The target is a bacterial protein containing a DUF4186 domain. Its binding site spans helices and loops, with phenylalanines flanked by lysines and arginines.

Target sequence: MRNLDDIFKALSKSAFRSKFHLKGKDLDYLRSKSLPVILVHAQDFIAERLAPAVLENDGKQTPFRGHPVFVAQHATACCCRGCLQKWHYIAKGRALTPAEEAYIVAVLERWLLEETKKLP

Starting minibinder, 63 residues: NEYLDEVERMVRRRYGNGPVFLKLMEFVEELREEGFTPKEILRMFENNLDDLEEMARDEIAAQ

Predicted structure:
Amino acid sequence: MRNLDDIFKALSKSAFRSKFHLKGKDLDYLRSKSLPVILVHAQDFIAERLAPAVLENDGKQTPFRGHPVFVAQHATACCCRGCLQKWHYIAKGRALTPAEEAYIVAVLERWLLEETKKLP
Amino acid sequence: NEYLDEVERMVRRRYGNGPVFLKLMEFVEELREEGFTPKEILRMFENNLDDLEEMARDEIAAQ
């Protein structure tokens, strides 16, 4: 796990990670549900899709669209266990701890807050 | 690489050599720079091509 200022500084240098923005249906969904509700969804997605030591669909990737959390996951490199290890120093090959789940949700929260502040 | 060749064939089959194809090939190079393996990139395109097309079209429209 990393200091959030450090990881966001690192993410800002990545052309790939900087391409992801909230727009269209994903932005509309965030606005209609509110950030607190979206963060509850994030907790559930992380626990279901990333936390297990062995994933039933191990080769399956986080979708690029369909929920604002999915966009945030790609933007912050929280999209798969390989990215969590490379960017967030969270070892793969084991289940996430509750502290690691809370850390990931905090990363997603910060990106979602910053992204919505930039929008007109 | 056989996985990246398959990505190129998949994208070319659907979009020809047009702007979407070119944008998606740029995306492949960015994924390689991120450290995704060729096999991971192929799986990503197999599972998400419609979403990747939409992202490519959005970038083209923003030019």

Binder helix 2 lies against target Phe16 and Lys19, while helix 3 covers target Phe64 and Arg65. All structures, and the binding outcomes judged from them, are computed rather than measured. Each variant is built on and compared with the best design so far, called the template.

## Variant 1

N48E replaces a helix 3 asparagine resting against target Phe64. Predicted affinity rises above the template's, and the substitution is kept. Glu48 retains that contact, while binder Glu30, Arg43 and Met55 newly touch target Ala15, Asn57 and Lys19, respectively. Small shifts across the interface may account for the gain.

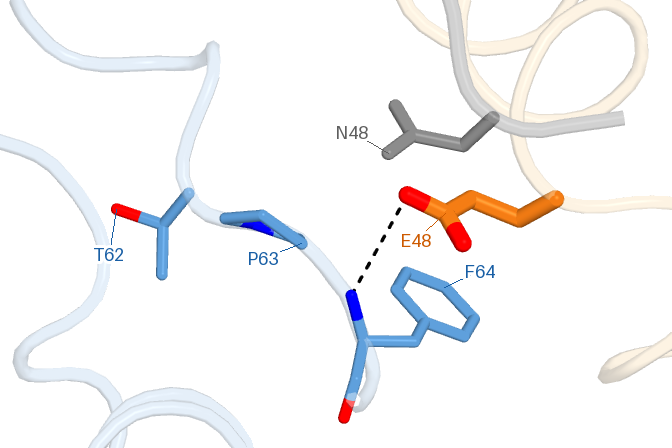
N48E beside target Pro63 and Phe64, with the old side chain gray, the new one orange and target residues blue. These views use one predicted model apiece and draw its polar contacts as dashes; the description keeps to bonds found in a majority of the models.

## Variant 2

F27D/E34F/D51P alters both contacting helices. Phe27 touches target Lys19, and Asp51 touches Phe64 and Arg65. Glu34 meets target Phe16, forms a salt bridge with Arg17, and hydrogen-bonds to Ser14 and, through backbone, Lys86. The variant ranks far lower for predicted binding, with no reliable placement. Lost polar bonds, lost packing or a helix-distorting proline could each contribute.

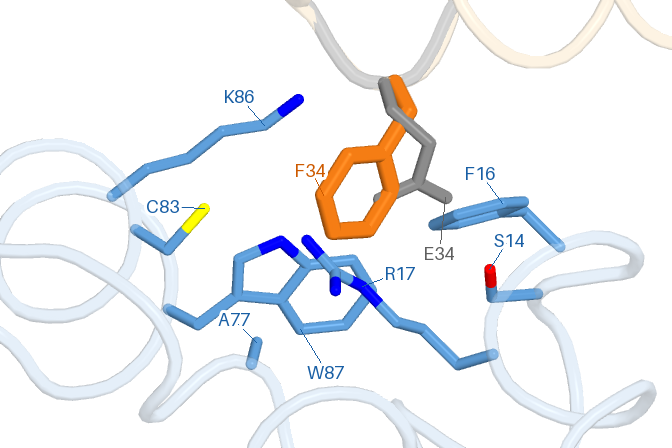
E34F overlaid on the template's pose, near target Ser14, Phe16, Arg17 and Lys86.

## Variant 3

E34Q neutralizes the glutamate paired with target Arg17 while preserving its size. This binder is expected to bind far less tightly, and it finds no dependable position. Since even a similar amide fails, the negative charge probably matters.

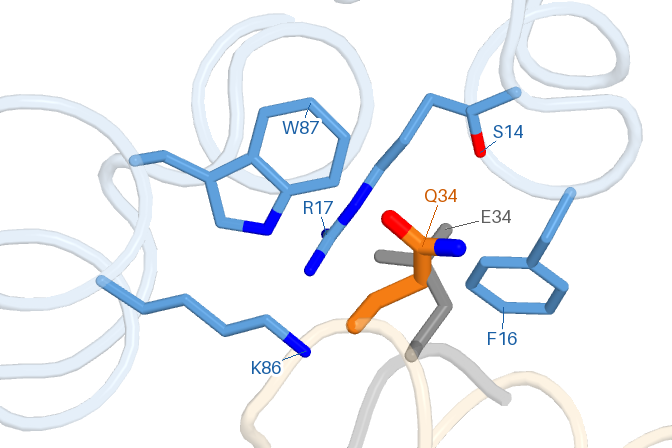
E34Q among target Ser14, Phe16, Arg17, Lys86 and Trp87.

## Variant 4

E48Y puts an aromatic ring where glutamate touches target Phe64. In the model, the target is engaged about as well as before, so Glu48 stays. Tyr48 lies along target Gln61 through Phe64 and hydrogen-bonds to the Gln61 backbone, while binder Glu54 reaches Arg65. Lost contacts with target Ala15 and Asn57 may offset these additions.

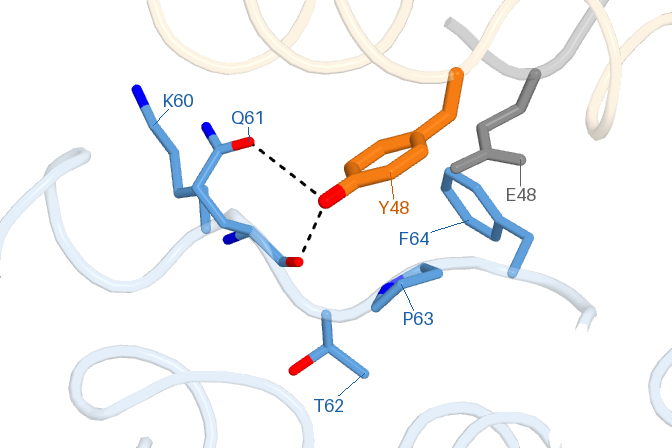
E48Y alongside target Lys60 through Phe64.

## Variant 5

F27E replaces the helix 2 ring lying against target Lys19. Predicted binding strength is far below the template's, and the bound arrangement is uncertain. Although glutamate could pair with lysine, nonpolar packing appears more valuable here.

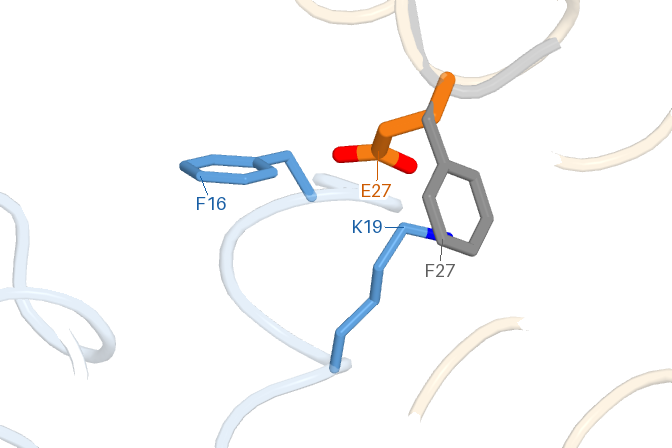
F27E overlaid on the template's pose, near target Phe16 and Lys19.

## Variant 6

F27W/F36I/M44Y changes Phe27, against target Lys19; loop residue Phe36, against Phe16; and Met44, against Phe16 and Phe64. Computed affinity sinks far below the template's, without a convincing complex. The new shapes may fit poorly around the target's rings, but their effects cannot be separated.

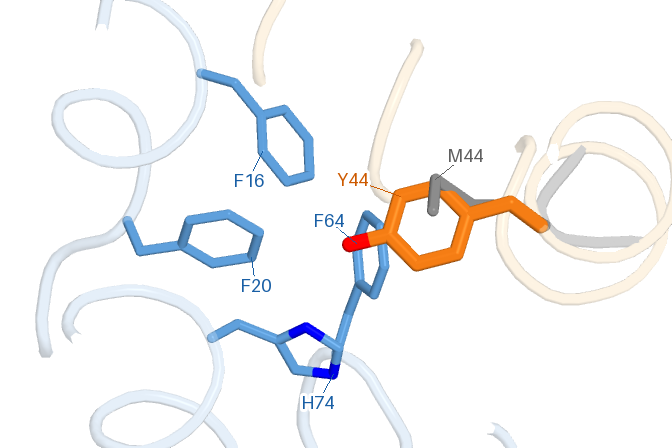
M44Y overlaid on the template's pose, among target Phe16, Phe20, Phe64 and His74.

## Variant 7

E30Y removes a helix 2 glutamate that touches target Ala15 and pairs with Lys19. Benchmarked against the template, it ranks far lower for predicted binding. No trustworthy placement emerges, plausibly because tyrosine cannot replace the salt bridge.

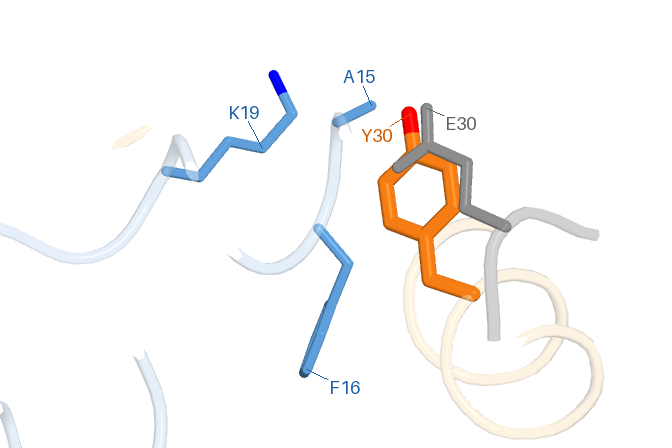
E30Y beside target Ala15, Phe16 and Lys19.

## Variant 8

L31R changes the helix 2 leucine resting on target Phe16. The binder is predicted to bind far less tightly, and its position is unresolved. A long, positive side chain probably suits neither this nonpolar contact nor its basic surroundings.

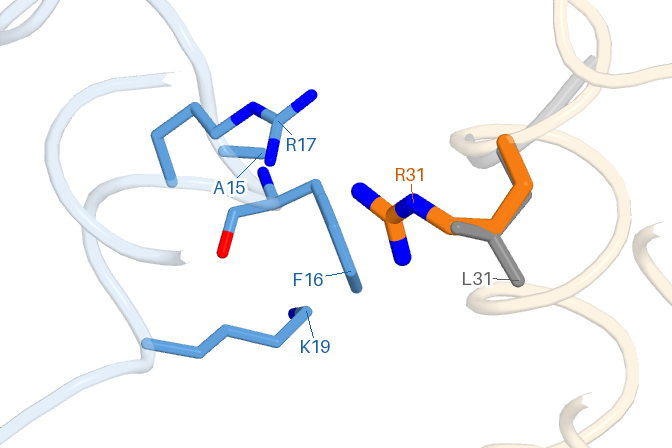
L31R overlaid on the template's pose, near target Phe16, Arg17 and Lys19.

## Variant 9

L31I exchanges the same leucine on target Phe16 for its isomer. Modelled engagement is far better, and this becomes the template. Ile31 still touches Phe16, so the contacts alone do not explain the gain. Branching nearer the backbone may fit the ring more snugly.

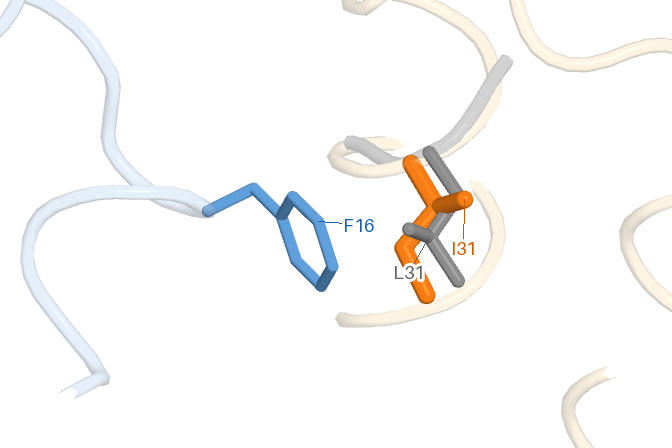
L31I against target Phe16.

## Variant 10

D58Q replaces the helix 3 aspartate paired with target Lys23. Binding strength seems far lower in the model. Gln58 instead meets target Gln61 and Cys79, while binder Glu40 loses Lys60 and binder Asp51 stops packing against Arg65. Removing the salt bridge apparently lets the binder shift.

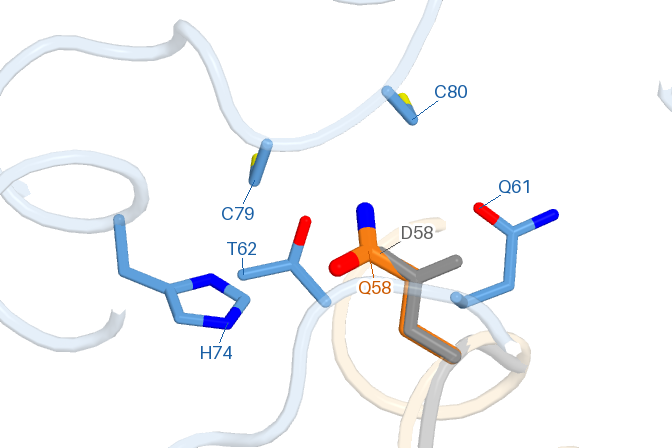
D58Q near target Gln61 and Cys79, with the template overlaid on the new pose.

## Variant 11

I31Y/E48L/M55I alters Ile31 on target Phe16, Glu48 on Phe64, and Met55 on Lys19, Phe20 and Phe64. Predicted affinity falls far below the template's. Tyr31 and Leu48 keep their partners, but Ile55 loses both phenylalanines and binder Met44 loses Phe16. Poorer coverage of these rings is a plausible cause, though no substitution is isolated.

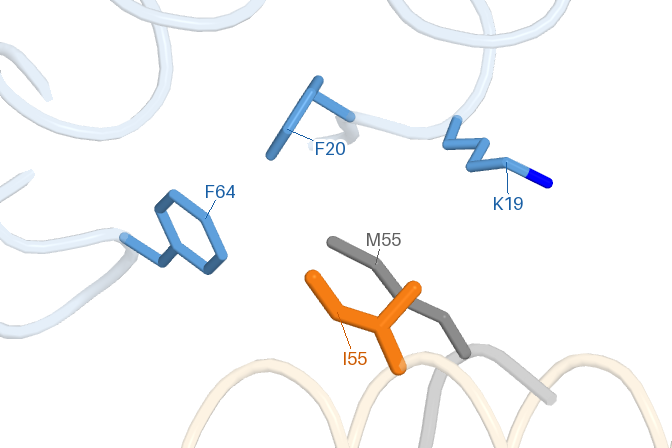
M55I near target Lys19, Phe20 and Phe64.

## Variant 12

R43L/D51N/E54I removes three helix 3 charges. Arg43 touches target Asn57, Asp51 pairs with Arg65, and Glu54 pairs with Lys23 and Arg65. The variant ranks lower for predicted binding. Leu43 has no consistent partner, Asn51 retains only packing, and Ile54 grazes Arg65. Losing these salt bridges together, plus that from binder Glu40 to target Lys60, may explain the decline.

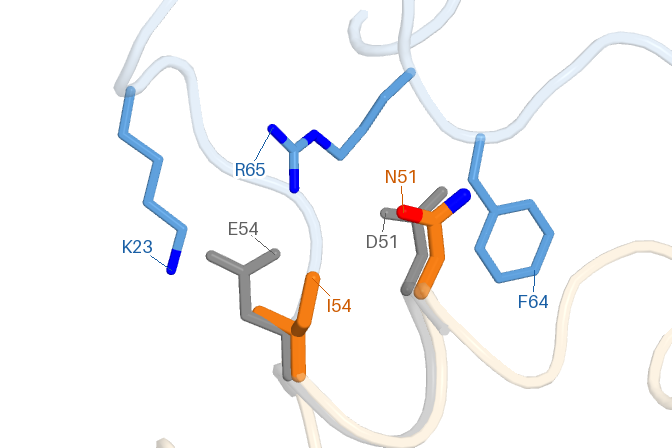
D51N and E54I near target Lys23, Phe64 and Arg65.

## Variant 13

F27W/E48Y/E54W enlarges Phe27 on target Lys19, Glu48 on Phe64, and Glu54 between Lys23 and Arg65. Much weaker binding is predicted. Trp27 keeps Lys19 and Tyr48 again spans Gln61 through Phe64, but Trp54 merely rests against Arg65. Binder positions 51 and 54 both lose their salt bridges, which added bulk seemingly cannot replace.

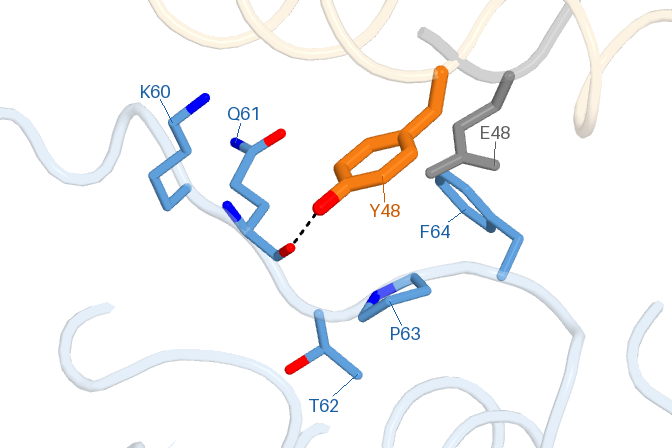
E48Y beside target Lys60 through Phe64.

## Variant 14

E40R/E48N/D51A replaces three helix 3 acids: Glu40, paired with target Lys60; Glu48, on Phe64; and Asp51, paired with Arg65. The target is predicted to be engaged better, and all three are carried forward. Arg40 only brushes target Gln61 and Cys80, the restored Asn48 hydrogen-bonds to the Phe64 backbone, and Ala51 still touches Phe64 and Arg65. Binder Glu54 gains packing against Lys23. The backbone bond and alanine's preference for helices may help, but credit cannot be assigned individually.

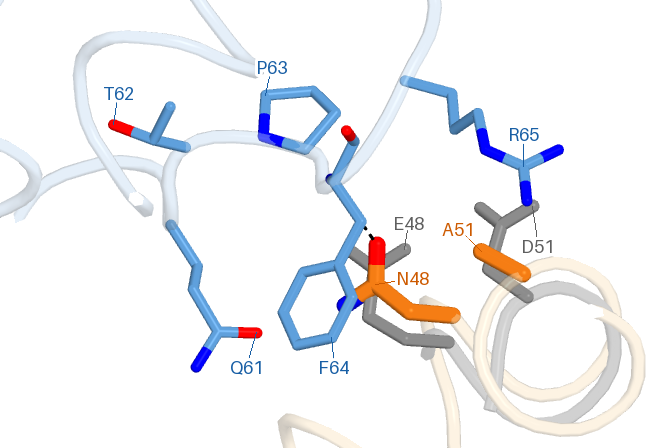
E48N and D51A alongside target Gln61 through Arg65.

## Variant 15

P19E replaces a helix 2 proline with no persistent target contact. Computed binding strength is about level with the template's, so Pro19 stays. Glu19 likewise lacks a partner, probably explaining the indifference, although binder Asn47 loses its hydrogen bond to target Gln61.

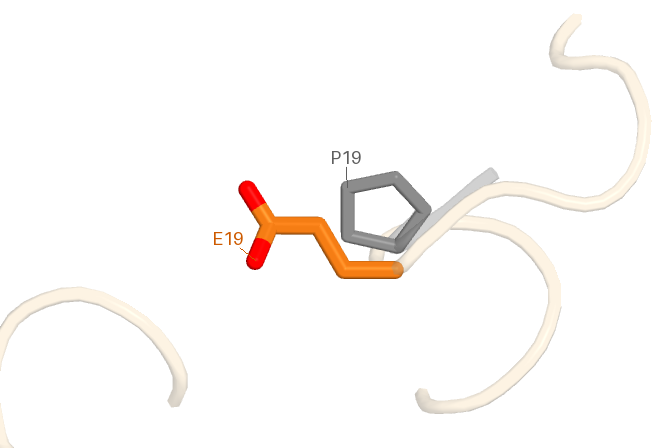
P19E, with no target residue close enough to draw.

## Variant 16

E34Y/N48R/L52W replaces Glu34, whose polar network now includes target Trp87, and Asn48 and Leu52, both on target Phe64. Predicted affinity drops far below the template's, with no credible docking. Losing the Glu34 charge may suffice, as E34Q suggests, and crowding around Phe64 could add to it.

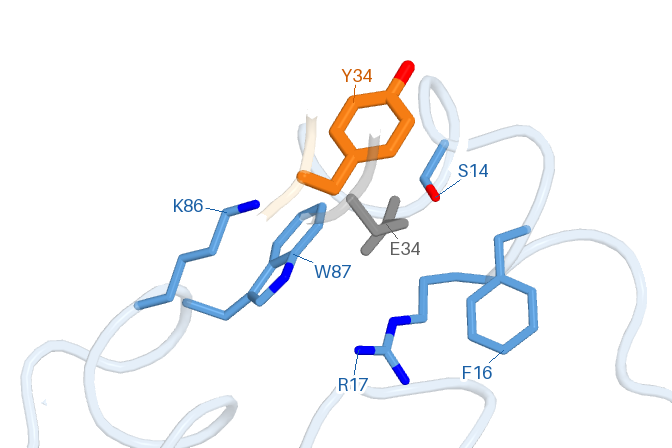
E34Y overlaid on the template's pose, near target Ser14, Arg17 and Trp87.

## Final design

The best design is variant 14, which differs from the start by L31I/E40R/D51A. It is predicted to bind far better than the start, through a confidently modelled interface.

Final sequence: NEYLDEVERMVRRRYGNGPVFLKLMEFVEEIREEGFTPKRILRMFENNLDALEEMARDEIAAQ

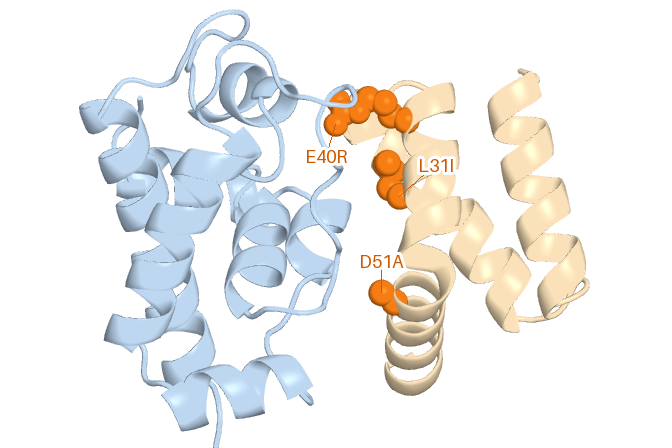
The final complex, with the target pale blue, the binder pale orange and side chains differing from the start as orange spheres.

The predictions favor a binder that covers target Phe16, Phe20 and Phe64 with well-fitting nonpolar side chains: Ile31, Phe36, Met44, Leu52 and Met55. Shape matters at position 31, where isoleucine far outperforms leucine. Binder Phe27 adds packing against target Lys19.

Around this core, they favor binder acids facing target bases: Glu34 at Arg17, Glu30 at Lys19, Asp58 at Lys23 and, on less direct evidence, Glu54 at Arg65. Not every salt bridge is needed, since the best design lacks acids at positions 40 and 51. Position 48 accommodates asparagine, glutamate or tyrosine, depending on context. The predictions argue against neutralizing binder positions 30, 34 or 58, putting an acid at 27 or arginine at 31, and adding several bulky rings at once.